Side-chain replacements in a nanobody against a methyl-accepting chemotaxis protein

The target is a methyl-accepting chemotaxis protein from Alphaproteobacteria, and the sequence used here may be one domain of it. The site is a helical surface where acidic side chains lie beside hydrophobic ones.

Target sequence: MLTCLALVAFNVASLGDIPKMATDLEAEARTLAAVSTFSPDFVSRIEAFSGDAQRLSTSLQNAGVGQDMPCIFQGIANDAQERAAEFTDADTQTEQDAAFMNLRVLMEDTVMLAPLAASAAADRADERNIALR

Starting nanobody (VHH): QVQLQESGGGLVQPGGSLRLSCAASGSITSDTRVGWYRQAPGKQREPVAISILRWFTLYAEPVKGRFTISRDNAQNKVYLQMNSLKPEDTAVYYCWLWSFETRESSWGQGTQVTVSS

Folding the sequences together gives this model.
């Protein structure tokens, strides 16, 4: 059970940048979902993904895009840190197989969710343009 | 392939409640995505509620706050609690599973929900 926490950000993207952030995160998730073998930079790539999800979460919160969206991407960032630790701690083939399955679940769910953030941000931007007319 | 059987549909007045049940023939685990879809006559099947991220549920906007998905993995059951029902909720409701392990989905046969005064 996860709860939504107040988010603090050092670098806040503008509303107009959020769709690209979400699309880039989706592309990164698709790449990580396809990995079935360990590589030297794999854990650091998962941790980079976590950071990207965190920045998207904070940007969504600060731009006022959806009540649920910031919490969803904060949870994805937290889960990605746990996925990275599972690979670091895996000592057996069974543990490695479970770590890959857990990662694939997270990344495929991110692929499903990221476009919703992009769409919500784009709709929000259109609303501002309509109101300024 | 997991087999799914829905129950609990029926005729209900606007503002009423129904609880749909879905019995699965195989194991429901944390590696199984579960959900409910619906299809009104002449329309495409659309998602209603999907459990995702193992800790979150994505609800379609028209049902948010009125519908609640839940599951009992020990009994291999999925539920949809539907409150404050409206005539536009009239549809055949389908239980759905996605297995990350096999990359296959399974569908139930559907149960009719009719909301009419």
């Amino acid at each position: 059970m996860l709860t939504c926490l107040a988010l603090v950000a050092f670098n806040v993207a503008s509303l107009g940048d959020i769709p690209k952030m979400a699309t880039d995160l989706e592309a990164e998730a698709r790449t990580l979902a396809a990995v079935s073998t360990f590589s030297p930079d794999f854990v650091s790539r998962i941790e980079a993904f976590s950071g990207d999800a965190q920045r998207l979460s904070t940007s969504l919160q600060n731009a006022g895009v959806g009540q649920d969206m910031p919490c969803i991407f904060q949870g994805i960032a937290n889960d990605a840190q746990e996925r990275a630790a599972e690979f670091t701690d895996a000592d057996t083939q069974t543990e490695q197989d479970a770590a890959f399955m857990n990662l694939r679940v997270l990344m495929e769910d991110t692929v499903m969710l990221a476009p919703l953030a992009a769409s919500a941000a784009a709709d929000r931007a259109d609303e501002r343009n309509i109101a300024l007319r | 392939q997991v087999q799914l059987q829905e129950s609990g549909g029926g005729l209900v007045q606007p503002g009423g409640s129904l609880r749909l049940s879905c019995a699965a023939s195989g194991s429901i685990t944390s590696d199984t995505r579960v959900g409910w879809y619906r299809q009104a006559p002449g329309k495409q099947r659309e998602p209603v509620a999907i459990s995702i991220l193992r800790w979150f549920t994505l609800y379609a906007e028209p049902v948010k706050g009125r519908f609640t998905i839940s599951r009992d993995n020990a009994q291999n059951k999925v539920y949809l609690q539907m409150n404050s029902l409206k005539p536009e909720d009239t549809a055949v409701y389908y239980c759905w599973l996605w297995s990350f392990e096999t990359r296959e989905s399974s569908w139930g046969q559907g149960t009719q929900v009719t909301v009419s005064s």

Numbering is sequential along each chain and follows no antibody scheme. At the start, the binder's CDR2 covers target I72, I76, M112, L113 and L116, CDR1 reaches target D109, and CDR3 lies against target R104, V105 and E108. All structures are generated by a model, and all binding effects are predicted from them rather than measured. Each variant is made from, and compared with, the best design so far, called the template.

The first replacement is F100->H in CDR3, where the phenylalanine rests on target V105 and E108 and makes a backbone hydrogen bond to R104. Introducing it increases the predicted affinity. Histidine keeps the backbone bond and the V105 contact while adding hydrogen bonds to target E108 and D109. Binder R33 also gains a bond to the backbone of target E108, and binder E101 meets target M101. A compact polar ring probably suits this acidic spot better than a nonpolar one. This variant becomes the template.

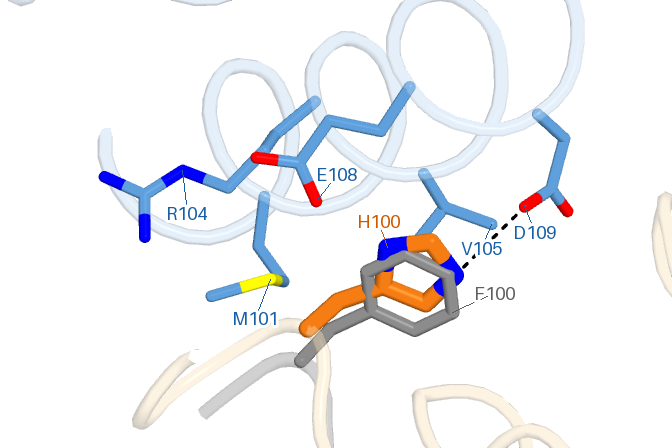
F100->H beside target R104, V105, E108 and D109, with the old side chain gray, the new one orange and target residues blue. Only one of the repeated predictions is pictured each time, with dashes for its possible hydrogen bonds; a bond that most other predictions lack is treated as absent in the text.

H100->F + R103->L removes those histidine bonds along with a CDR3 arginine that lies against target R104 and forms a salt bridge with E108. According to the structural model, the pair greatly decreases binding. F100 rests on target V105 and E108, and L103 on target R104. Relieving the repulsion between neighboring arginines apparently cannot make up for the lost polar contacts, although the variant does not separate the two replacements.

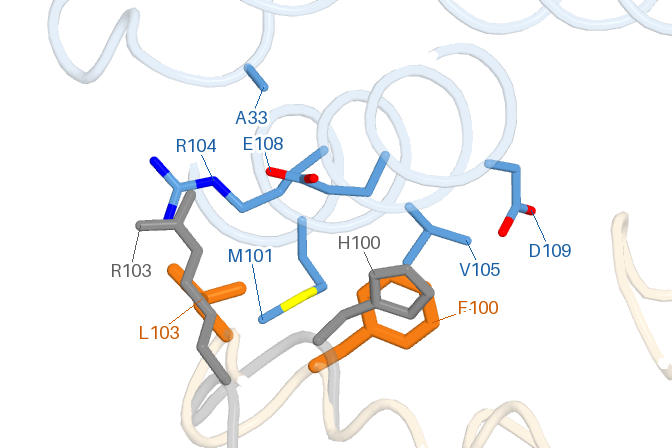
H100->F + R103->L with target R104, V105, E108 and D109.

In CDR2, L53 nestles against target I76, D109 and L113, with a backbone hydrogen bond to D109. The prediction for L53->Y is a large impairment. Tyrosine finds contacts of its own, including hydrogen bonds to target D79 and the backbone of G75 and I76. However, the D109 bond disappears, and binder R54 and W55 lose their bonds to target N102 and D79. The larger ring seems to fit only at its neighbors' expense.

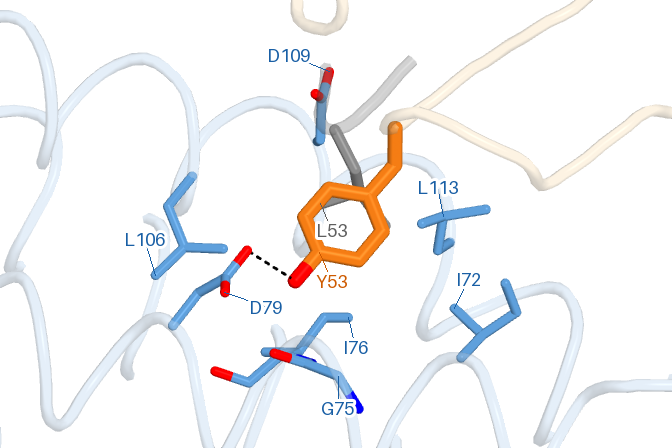
L53->Y among target G75, I76, D79, L106, D109 and L113.

H100->R puts a long, positive side chain where histidine bonds to target E108 and D109. With it, the modelled complex seems far more loosely bound. The model cannot place this variant reliably, so there are no contacts to explain the result. Offering a positive charge to nearby acids is apparently not enough.

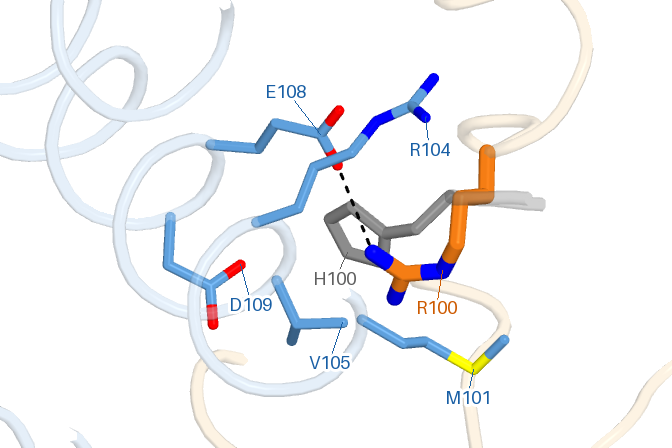
H100->R with target R104, V105, E108 and D109.

R33->I + W98->Y changes two loops. In CDR1, R33 forms a salt bridge with target D109 and bonds to the E108 backbone, while W98 in CDR3 only grazes E108. Predicted affinity turns out much lower. Y98 hydrogen-bonds to target E108 and meets M112, but I33 hardly reaches the target. The binder shifts, and its L53 loses hold of target I76 and D109. The missing salt bridge is a plausible cause, though neither replacement is tested alone here.

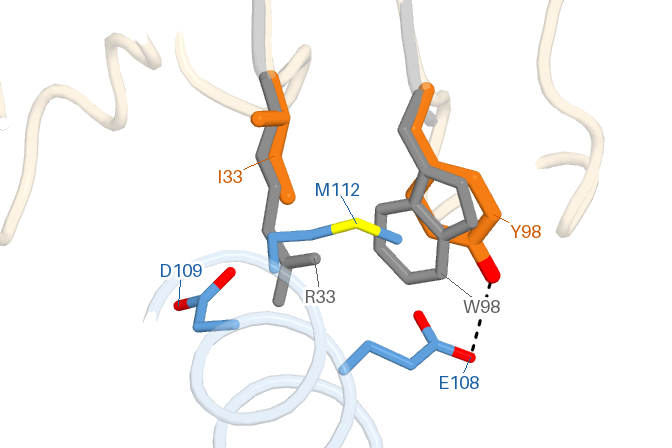
R33->I + W98->Y near target E108, D109 and M112, with the old binder superimposed on the new pose.

L53->E brings an acid to the leucine's place among target I76, D109 and L113. This variant is predicted to perform far worse than the template. Glutamate makes no lasting contact, and the adjacent binder I52 comes away from target D109 and M112. A carboxylate is probably both costly to bury here and repelled by D109.

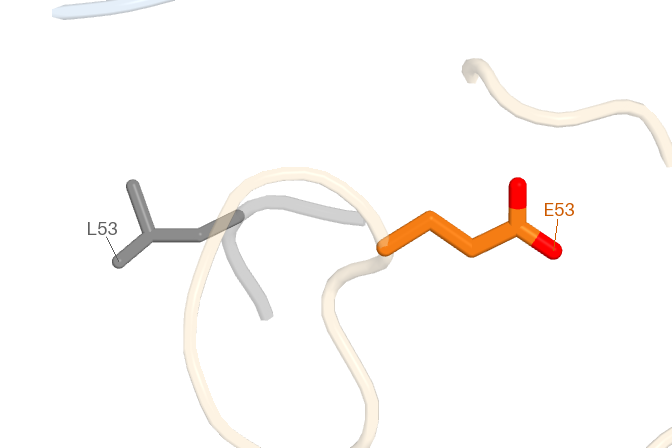
L53->E, with the old binder superimposed on the new pose and no target residue near enough to draw.

R103->Y exchanges the arginine that pairs with target E108 while sitting close to the like-charged R104. Introducing it sharply decreases the computed affinity. Tyrosine lies against both target residues but cannot form the salt bridge, and binder E101 loses target M101. As with leucine at this position, the inference is that attraction to E108 is worth more than relief from R104.

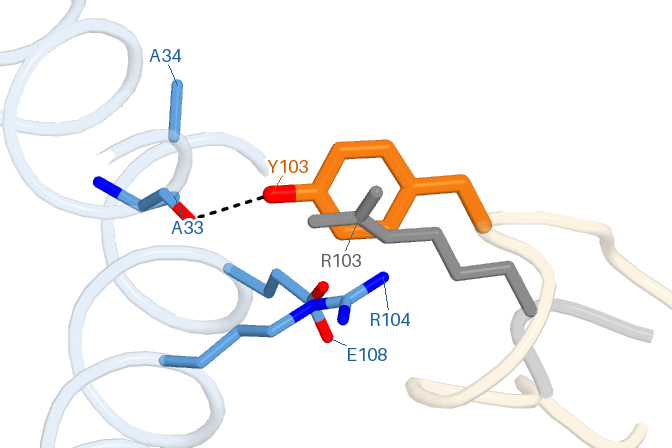
R103->Y beside target A33, A34, R104 and E108.

R33->K keeps the charge of the residue that engages target D109 and the E108 backbone. According to the structural model, it decreases binding. Lysine still forms the salt bridge with D109, but the backbone hydrogen bond is gone. Arginine's broad guanidinium group can probably serve both partners more easily than a lysine amine can.

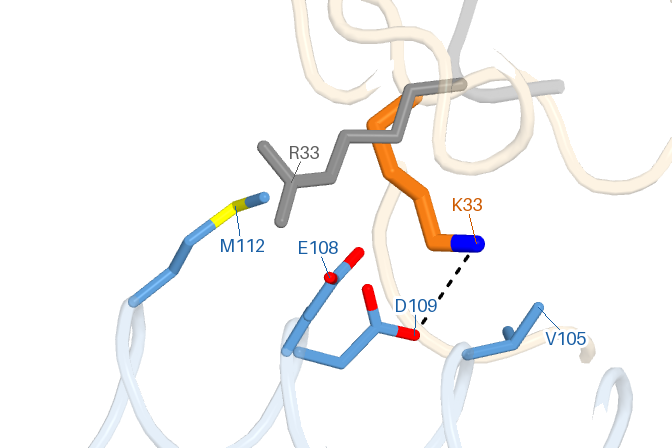
R33->K with target V105, E108, D109 and M112.

L53->K places a positive charge where leucine touches target I76, D109 and L113. The predicted effect is a severe impairment. Lysine does form a salt bridge with D109, but it gives up the hydrophobic contacts and the backbone bond, while binder R54 loses its bond to target N102 and binder L58 leaves target L116. The ion pair seems a poor exchange for a well-seated loop.

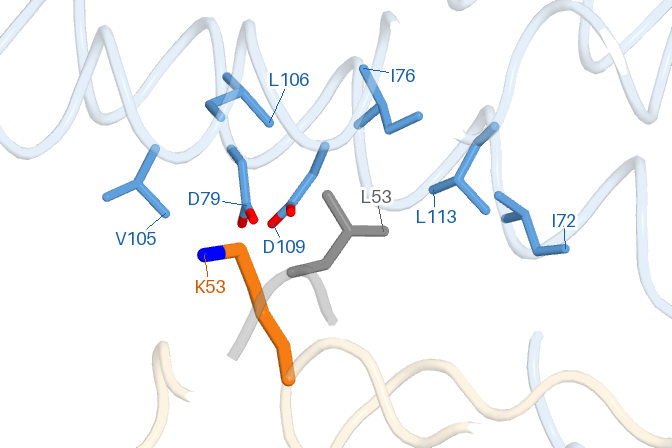
L53->K among target I76, D79, D109 and L113.

H100->V substitutes a small, branched side chain for the ring that bonds to target E108 and D109. With it, the modelled complex seems much less tightly bound. Valine touches target R104 and V105 but retains none of the histidine's hydrogen bonds, and binder R33 loses its bond to the E108 backbone. Nonpolar contact alone appears insufficient here.

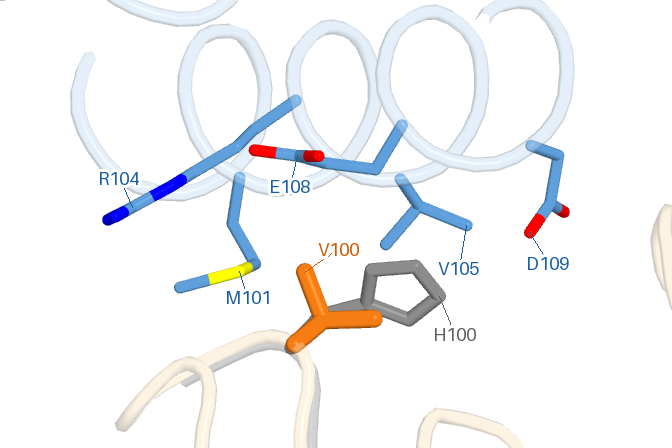
H100->V beside target R104, V105, E108 and D109.

T32->N + W98->Y alters a CDR1 threonine with no stable target contact and the tryptophan that skims target E108. Computed affinity turns out higher. N32 also makes no stable contact, whereas Y98 hydrogen-bonds to E108, and binder E101 gains a backbone bond to target R104. The tyrosine hydroxyl offers a visible explanation, but an indirect effect of N32 cannot be excluded. The result also points toward R33->I as the trouble in the earlier pairing with Y98. Both replacements join H100 in the template.

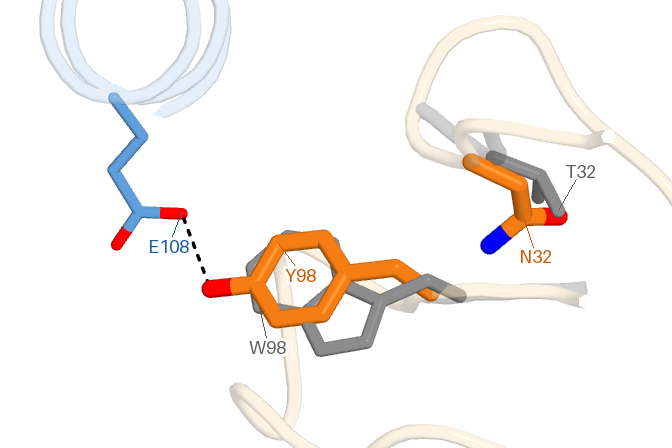
T32->N + W98->Y with target E108.

L53->G removes the side chain lying against target I76, D109 and L113. This variant is expected to perform far worse than the new template. Glycine only brushes D109, and binder R54 trades target N102 and V105 for a salt bridge with D79. Lost hydrophobic contact and a more flexible loop could both contribute.

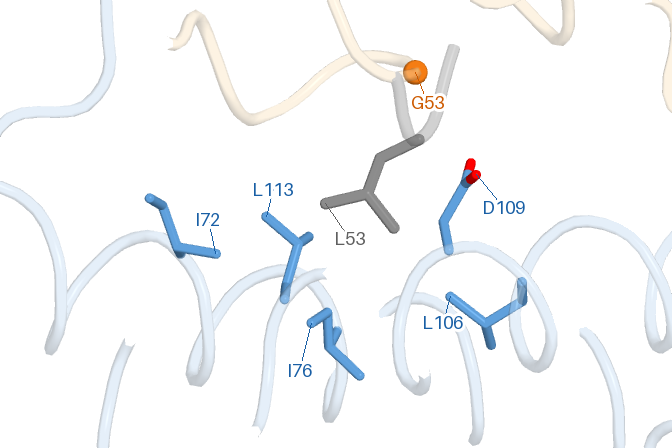
L53->G among target I72, I76, L106, D109 and L113.

R33->V + Y98->L puts aliphatic groups in place of the arginine contacting target E108, D109 and M112 and the tyrosine bonded to E108. Introducing the pair greatly decreases the predicted affinity. No dependable binding arrangement emerges, so the cause cannot be read from contacts, though neither new side chain can hydrogen-bond to the target's acids.

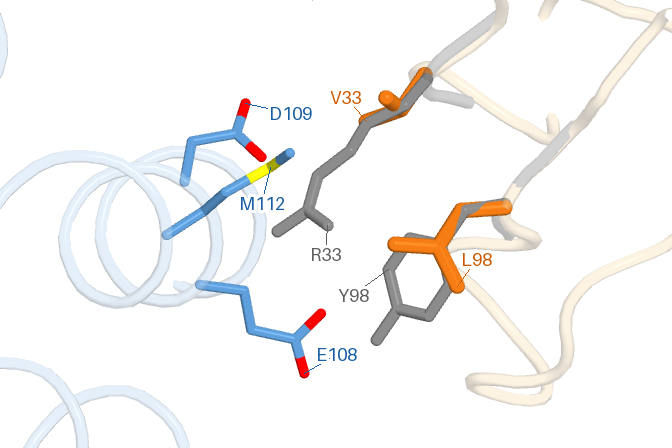
R33->V + Y98->L near target E108, D109 and M112, with the variant superimposed on the earlier design's pose.

R54->K + L58->V makes conservative changes in CDR2, where R54 bonds to target N102 and touches V105, and L58 rests on target L116. According to the structural model, the pair strongly decreases binding. K54 makes only glancing contact with N102 and V105, and V58 leaves L116 and just grazes target L113. Both side chains may be too short, but their shares of the loss are unknown.

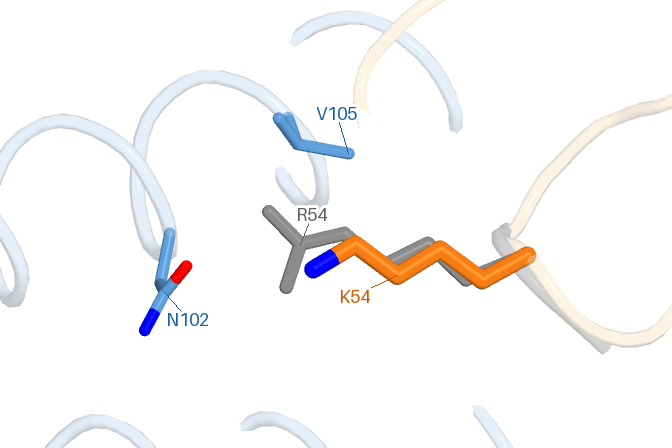
R54->K beside target N102 and V105.

L53->D sets a short acid in the leucine's position against target I76, D109 and L113. The forecast is a large impairment. Aspartate finds no consistent partner, the binder moves on the target, and binder R33 loses its bond to the E108 backbone. Since aspartate is roughly leucine's shape, the likely problem is its charge, as with glutamate.

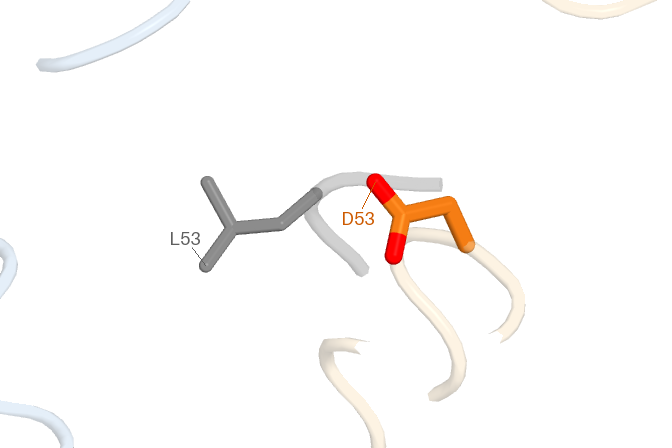
L53->D, with the old binder overlaid on the new pose and no target residue close enough to show.

Y98->W + H100->F restores the starting CDR3, replacing the tyrosine bonded to target E108 and the histidine bonded to E108 and D109. With both reversions, the modelled complex seems more loosely bound. W98 scarcely reaches E108, and F100 keeps the packing and backbone bond without the side-chain hydrogen bonds. Because N32 remains, this suggests that the polar CDR3 pair has value of its own.

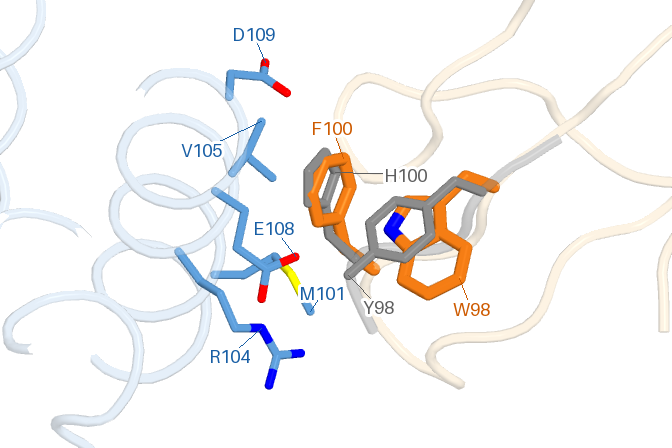
Y98->W + H100->F with target R104, V105, E108 and D109.

D31->N neutralizes a CDR1 aspartate that leans on target M101. Predicted affinity turns out higher. Asparagine keeps the same contact, and a salt bridge appears elsewhere, between binder framework K64 and target D68. That bridge also appears in some poorer variants, so the contacts do not really explain the gain. One possibility is that shedding a negative charge helps near an acidic surface. N31 is carried into the template.

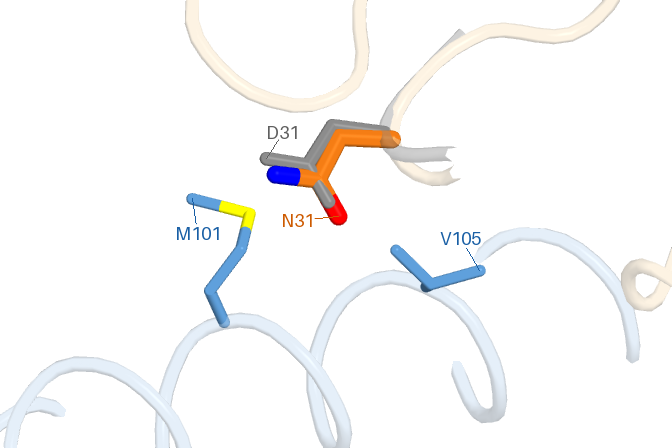
D31->N beside target M101 and V105.

R33->Y + R54->Q replaces the arginine paired with target D109 and the one bonded to target N102. This variant is predicted to perform far worse than the template. Y33 hydrogen-bonds to D109 and the nearby target backbone but offers no salt bridge, and Q54 has no lasting contact. Binder L53 also loses target I76 and its backbone bond to D109. Lost charge and a disturbed CDR2 may both matter, and neither replacement can be singled out.

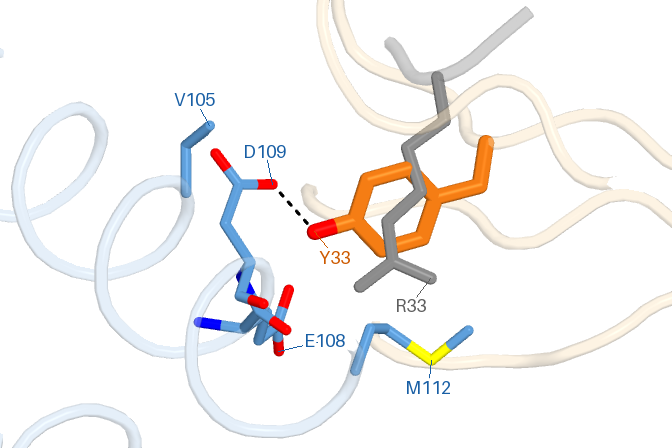
R33->Y with target V105, E108, D109 and M112.

The best design overall carries D31->N + T32->N + W98->Y + F100->H. It is predicted to bind far better than the starting nanobody, and its interface is modelled with confidence.

Final sequence: QVQLQESGGGLVQPGGSLRLSCAASGSITSNNRVGWYRQAPGKQREPVAISILRWFTLYAEPVKGRFTISRDNAQNKVYLQMNSLKPEDTAVYYCWLYSHETRESSWGQGTQVTVSS

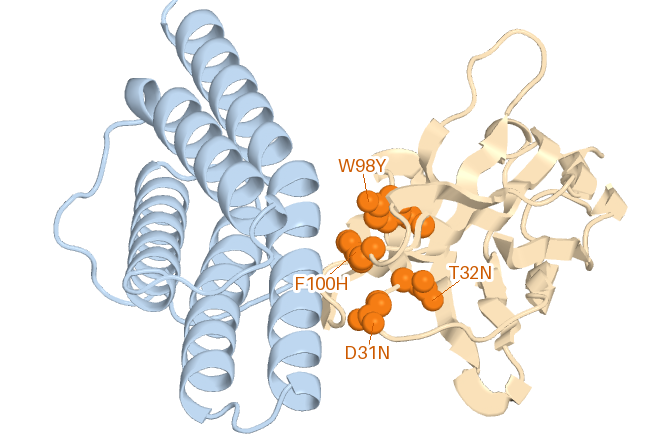
The whole final complex, with the target pale blue, the binder pale orange and the side chains that differ from the start as orange spheres.

The predictions favor a binder that surrounds target E108 and D109 with well-placed hydrogen-bonding and positive groups. That means arginine at binder position 33 for D109 and the E108 backbone, histidine at 100 for both acids, and arginine at 103 for E108, despite the nearby target R104. Tyrosine at 98 adds a bond to E108, though its gain is seen only together with N32. At binder position 31, neutral asparagine is preferred to aspartate.

On the hydrophobic part of the site, the predictions favor leucine at binder position 53, fitted between target I76 and L113 with its backbone bonded to D109. Binder R54 and L58 are best kept, on the evidence of their joint replacement, while I52, W55 and F56 supply surrounding contacts but remain untested. The changes to avoid are a charge, a bulky ring or glycine at 53, a nonpolar residue or arginine at 100, and loss of arginine at 33 or 103. In these models, a new hydrogen bond or salt bridge does not pay when it comes at the cost of the CDR2 fit.